Side-chain replacements in a minibinder against a DUF2093 domain-containing protein

Target, a DUF2093 domain-containing protein: MTAADQAVLHYGDGEFAVLKPGRFVRCAVTDRPIPLEVLRYWSPSRQQPYAGPAEFIAAQIAVPSAAK

Starting binder: SRQQMLFFEVILKLSDIYNLALGYPDAANAVTRASHIANKIADKGEYIDKRAVERLKKLVKEVRDKHGEVFSMPEVAKLYREIIANLREIFALN

The predicted pose of the binder on its target:
């Protein structure tokens, strides 16, 4: 996977939009590549994608978004 | 917090149901929509809004009712009951 193949996405409520085309994004927790076809977990408030539900949960614990 | 931890269990159990639903695209898509709503609720921080919890509970019940092909499986039925129990407890704590 090269940087040229990495997409840039905007993460919305229940959907994401492609800002720069690519084949994958990197999990904010594990840095593992996530093909766009299987991306199901992300945070709109942090604009971060996650490899799975455990990674999504870990991000909530590590940097709580209380007060929002 | 207790509500947040109970809610994280809901997120994990919805993911388990999704994996058991992979042979049923319509059911898997419906579970995915429920997961996105759950993730949005959790993404707002430690406060778990009880109105949003009620909407999620209603949605999960609707998904179960529409997708008996998946939700009749014993493993999925158990996960469903656990999800509903957690959502009820979160509501009672708020």
């Amino acid at each position: 996977m090269t940087a040229a193949d990495q997409a840039v996405l905007h993460y919305g409520d229940g959907e994401f939009a492609v800002l720069k085309p690519g084949r994958f994004v990197r999990c904010a927790v594990t840095d593992r590549p996530i093909p766009l076809e299987v991306l199901r977990y992300w945070s709109p408030s942090r604009q971060q994608p996650y490899a799975g539900p455990a990674e999504f949960i870990a991000a909530q614990i590590a940097v709580p978004s209380a007060a929002k | 917090s207790r509500q947040q931890m109970l809610f994280f269990e809901v997120i994990l159990k919805l993911s388990d149901i999704y994996n058991l639903a992979l042979g049923y695209p319509d059911a898997a898509n419906a579970v995915t929509r429920a997961s996105h709503i759950a993730n949005k609720i959790a993404d707002k921080g430690e406060y778990i809004d009880k109105r949003a919890v009620e909407r999620l509970k209603k949605l999960v019940k609707e998904v179960r009712d529409k997708h008996g092909e998946v939700f009749s499986m014993p493993e999925v039925a158990k996960l469903y009951r656990e999800i509903i129990a957690n959502l009820r407890e979160i509501f009672a704590l708020n």

All structures and outcomes described here are computed predictions, and none is a laboratory measurement.

1. N39F in the starting binder is predicted to destabilize the complex. Asn39, on binder helix 2, lies against target Tyr41 and Phe56. Phenylalanine meets the same rings, and binder His36 gains a hydrogen bond to the backbone of target Arg40, so the contacts alone do not explain the decline.

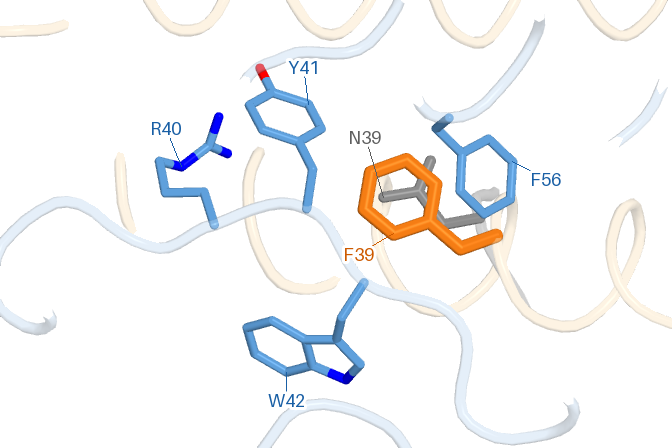
N39F beside target Arg40, Tyr41, Trp42 and Phe56, with the old side chain in gray, the new one in orange and target residues in blue. Dashes in these pictures mark polar contacts in a single prediction; the description keeps to bonds found in a majority of the models.

2. F8H, L12M and D43L together are expected to hurt greatly. In the starting binder, Phe8 rests on target Ile57, Gln60 and Ile61, and Leu12 on target Pro53 and Ile57. Binder Asp43 hydrogen bonds to target Ser43, Ser45 and Gln60 and forms a salt bridge with Arg46. The mutant cannot be placed reliably on the target. Leucine cannot make aspartate's polar bonds, and histidine is less hydrophobic than phenylalanine, but no single replacement can be blamed.

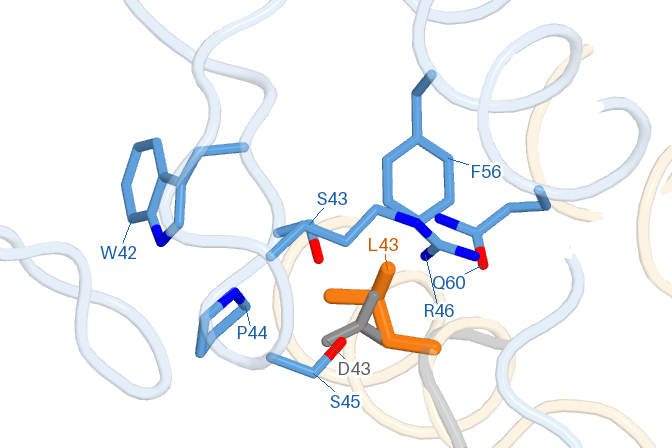
D43L, overlaid on the starting design's pose, near target Ser43, Ser45, Arg46 and Gln60.

3. With S15V and K44Q, predicted affinity decreases sharply. Ser15, on binder helix 1, touches target Pro53, whereas binder Lys44 has no consistent partner. The mutant's binding position is uncertain. A branched, nonpolar side chain may fit poorly at position 15, although an effect of removing the lysine charge cannot be excluded.

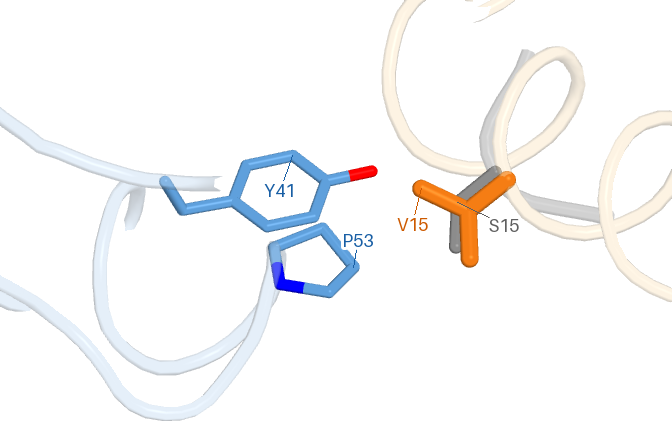
S15V, superimposed on the starting design's pose, with target Tyr41 and Pro53.

4. The combination of I11W, Y18R and N39M is predicted to destabilize the complex severely. Binder Ile11 originally contacts target Phe56, binder Tyr18 lies along target Arg40, and binder Asn39 meets target Tyr41 and Phe56. No dependable arrangement emerges for the mutant. Crowding by tryptophan and repulsion between the new arginine and target Arg40 are both plausible, but neither is tested separately.

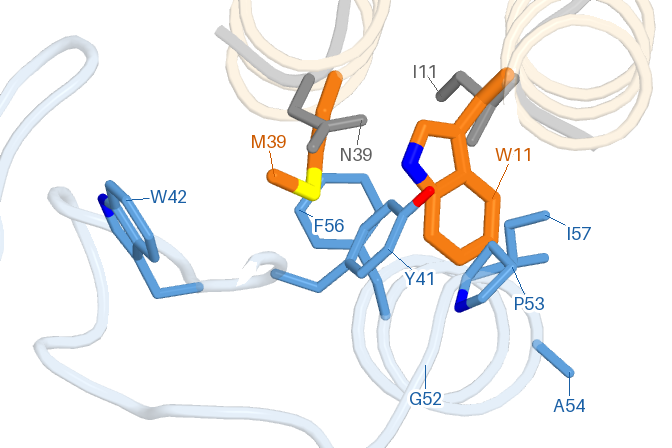
N39M and I11W, laid onto the starting design's pose, near target Tyr41, Trp42, Pro53, Phe56 and Ile57.

5. I11M alone causes a large decrease in predicted affinity. On binder helix 1, methionine keeps the contact with target Phe56 and also reaches Ile57, but binder His36 loses its packing against target Gly14 and Trp42. The longer side chain may shift how the helices sit on the target, suggesting that compact isoleucine fits this space better.

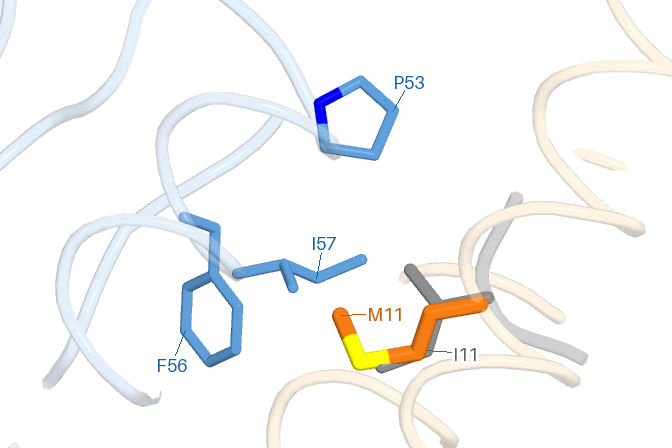
I11M with target Pro53, Phe56 and Ile57.

6. N39E is expected to hurt. Glutamate lies against target Tyr41 and Phe56, as asparagine does, and gains no hydrogen bond or salt bridge. The likely cost is a negative charge partly shielded from water with no partner to compensate.

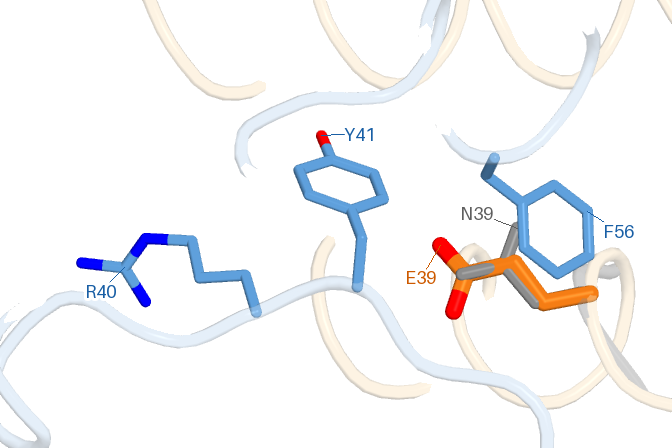
N39E with target Arg40, Tyr41 and Phe56.

7. T32N is predicted to stabilize the complex. Thr32, on binder helix 2, only grazes target Arg40, whereas asparagine forms a hydrogen bond with it. The amide oxygen extends farther than the threonine hydroxyl, which probably brings an acceptor within reach of the arginine. This mutant replaces the starting binder as the current lead.

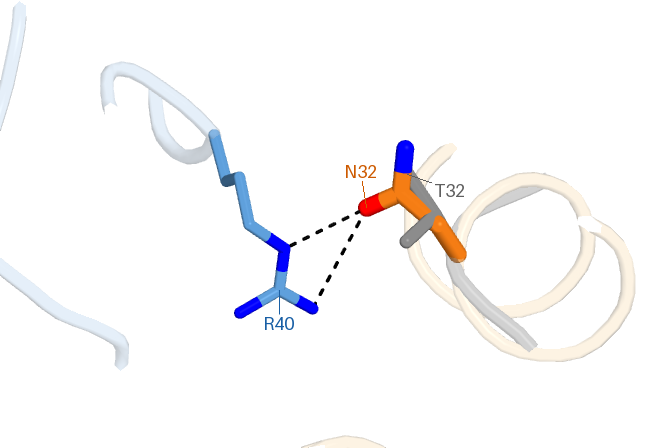
T32N with target Arg40.

8. Adding F7L and N39Q to the current lead increases predicted affinity. Binder position 7 has no lasting target contact with either side chain. Gln39 preserves the packing against target Tyr41 and Phe56 and adds hydrogen bonds to the backbone of target Arg40 and Trp42. Binder His36 also bonds to the Arg40 backbone, while binder Asn32 exchanges its hydrogen bond to that arginine for packing. Glutamine is longer than asparagine and, unlike glutamate or phenylalanine, has a side chain that both donates and accepts hydrogen bonds. It is the likelier contributor, though its effect is not isolated. Both replacements are carried forward.

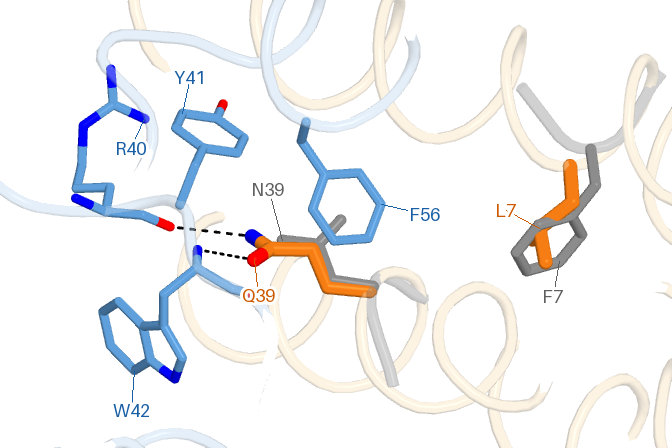
N39Q and F7L, shown with target Arg40, Tyr41, Trp42 and Phe56.

9. Predicted affinity decreases with L12Y. On binder helix 1, tyrosine retains leucine's contacts with target Pro53 and Ile57 and adds Ala54, but binder Asp43 loses its hydrogen bond to target Gln60. The bulkier ring may cover more of the target helix at the cost of disturbing polar contacts elsewhere.

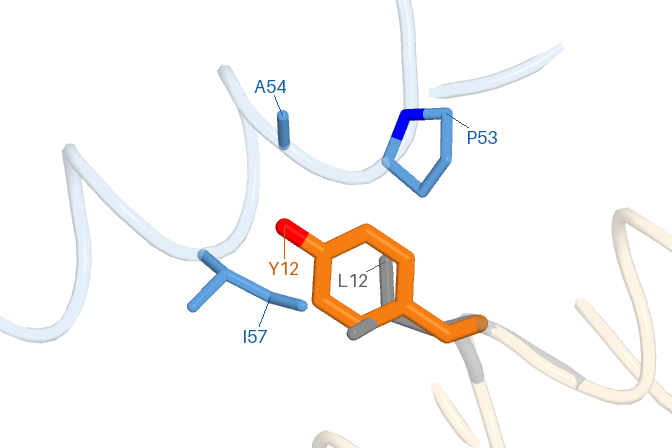
L12Y with target Pro53, Ala54 and Ile57.

10. A mutant carrying D43E, I48L and E62K is predicted to destabilize the complex. Binder Glu43 still hydrogen bonds to target Ser43 and Ser45 and now touches Phe56. However, it gives up the salt bridge to target Arg46 and the bonds to Gln60 and the Ser45 backbone. Binder Gln39 also loses its bond to the target Trp42 backbone. Binder positions 48 and 62 make no persistent target contact, so the probable cause is that glutamate, despite having the same charge, is too long for this polar site.

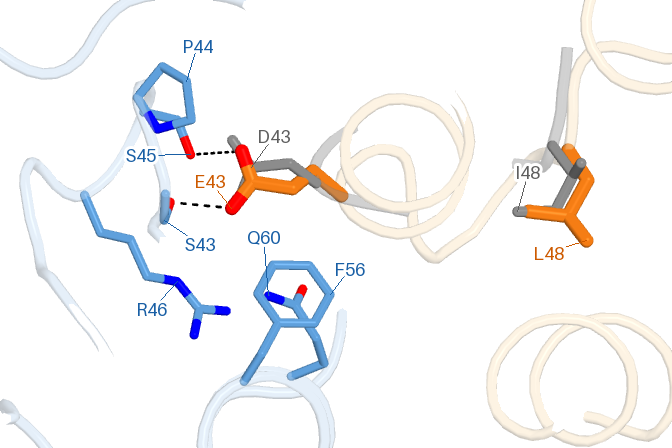
D43E and I48L, shown with target Ser43, Ser45, Arg46, Phe56 and Gln60.

11. S15D, L59K and F91I are together expected to help. In the current lead, Ser15 hydrogen bonds to target Tyr41 and touches Pro53. Aspartate keeps these interactions, packs against Tyr41 and forms a salt bridge with target Arg40, to which binder Asn32 regains its hydrogen bond. Positions 59 and 91, on binder helices 3 and 5, have no regular partner on the target. The new charge pair is therefore the most plausible source of the gain, although the other replacements may contribute. All three enter the current lead.

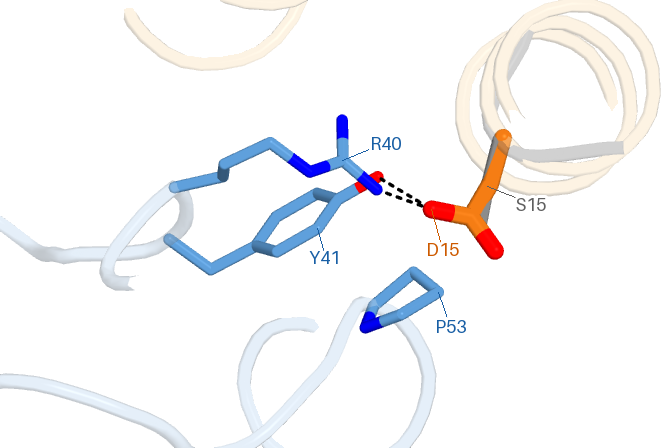
S15D with target Arg40, Tyr41 and Pro53.

12. H36L with E46L leaves predicted affinity about the same. Leu36, on binder helix 2, packs against target Gly14 and Trp42 as histidine does, but cannot hydrogen bond to the Arg40 backbone. Leu46, in a binder loop, just brushes target Ser65. Packing may matter more than the hydrogen bond at position 36. Neither replacement is kept.

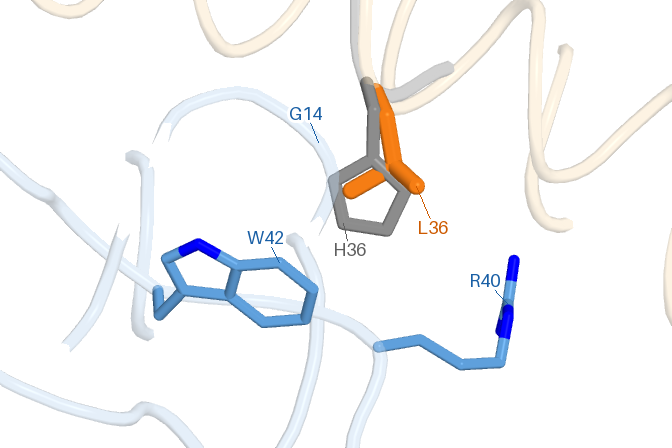
H36L with target Gly14, Arg40 and Trp42.

13. H36L, now combined with E54K and E62K, is expected neither to help nor to hurt. Leucine again retains the contacts with target Gly14 and Trp42 without the backbone bond, and the charge reversals on binder helix 3 create no stable contact. A similar result with different accompanying replacements supports the view that the histidine's hydrogen bond is dispensable. The current lead is unchanged.

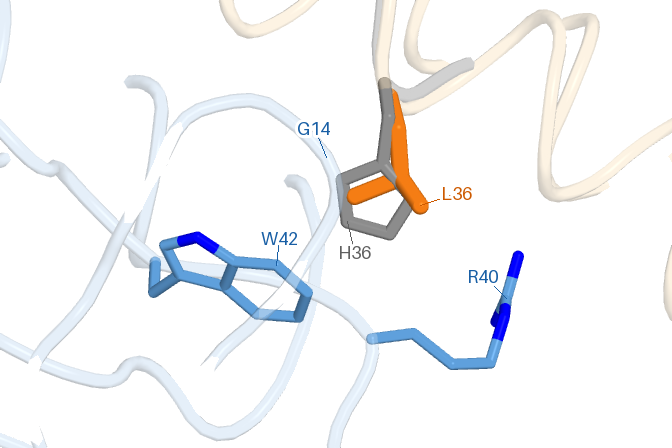
H36L in this mutant, beside target Gly14, Arg40 and Trp42.

14. D15L, K40L and Y47F are predicted to destabilize the complex strongly. Binder Leu15 touches only target Pro53, losing the salt bridge to Arg40 and the contacts with Tyr41. Binder Asn32 and His36 also lose their hydrogen bonds to target Arg40. Binder Leu40 still lies against target Asp13 but lacks lysine's salt bridge, and binder position 47 remains without a steady partner. Removal of the charge pairs probably drives the decline, though their separate shares are unknown.

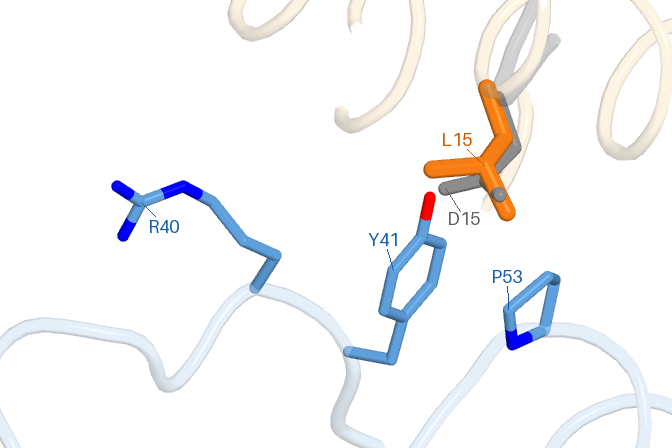
D15L with target Arg40, Tyr41 and Pro53.

15. With N32D and Y47F, predicted affinity is essentially unchanged. Binder Asp32 stays against target Arg40 and forms a salt bridge in place of asparagine's hydrogen bond, while binder loop position 47 gains no contact. Because binder Asp15 already pairs with this arginine, another negative charge may add little. These replacements are not adopted.

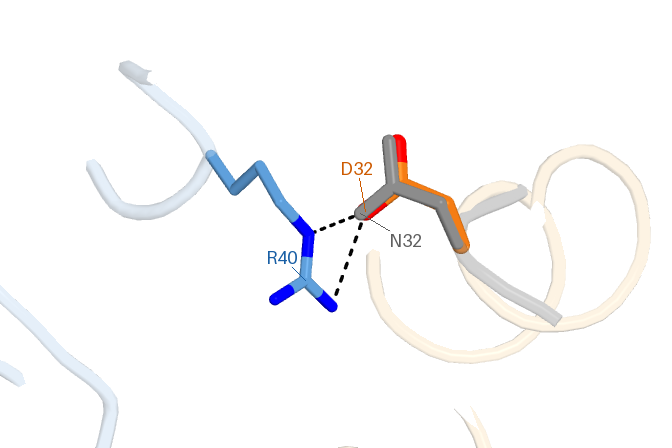
N32D with target Arg40.

16. K13R, A34L and K78R are predicted to have no appreciable effect on the stability of the complex. These positions, on binder helices 1, 2 and 5, have no sustained contact with the target before or after replacement, which is consistent with the neutral result. The current lead is retained.

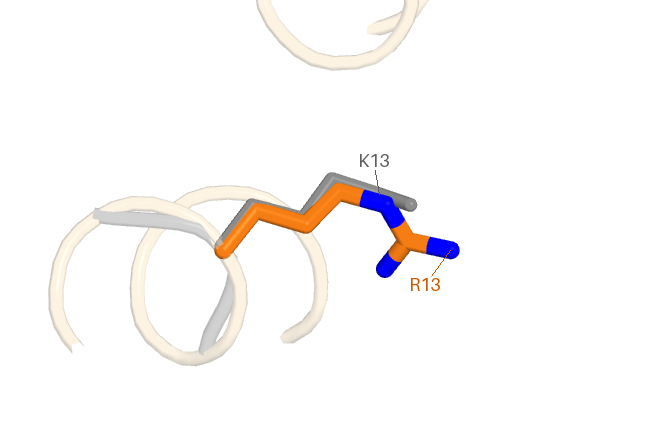
K13R, with no target residue near enough to be drawn.

The best design of the series carries F7L, S15D, T32N, N39Q, L59K and F91I. Its predicted affinity is much higher than that of the starting binder, and its interface is modelled with confidence.

Final binder: SRQQMLLFEVILKLDDIYNLALGYPDAANAVNRASHIAQKIADKGEYIDKRAVERLKKKVKEVRDKHGEVFSMPEVAKLYREIIANLREIIALN

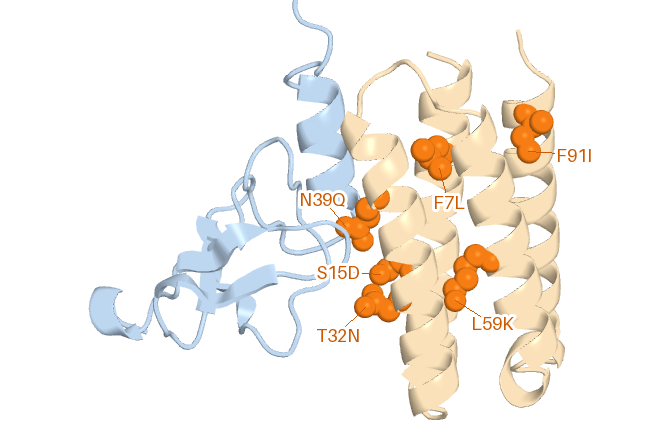
The whole final complex, with the target in pale blue, the binder in pale orange and side chains that differ from the start as orange spheres.

The predictions favor a binder that combines closely fitted hydrophobic packing with well-placed polar groups. On binder helix 1, Met5, Phe8, Ile11 and Leu12 cover the helical target surface formed by Pro53, Phe56, Ile57 and Ile61, joined by Ala42 from binder helix 2. Isoleucine is preferred to methionine at position 11, and leucine to tyrosine at position 12, even though the alternatives touch more of the target.

Along the target's loops, the favored side chains are mostly polar. Target Arg40 is best met by aspartate at binder position 15 and asparagine or aspartate at 32, with binder Tyr18 alongside. Binder position 39 suits glutamine, whose neutral amide reaches the target backbone. Binder Lys40 pairs with target Asp13, and the short carboxylate of binder Asp43 fits among target Ser43, Ser45, Arg46 and Gln60. Either histidine or leucine at binder position 36 can pack against target Gly14 and Trp42. The predictions argue against longer or bulkier side chains at binder positions 11, 12 and 43, and against phenylalanine or glutamate at 39. On the evidence of combined replacements, they also disfavor nonpolar residues at 15, 40 and 43.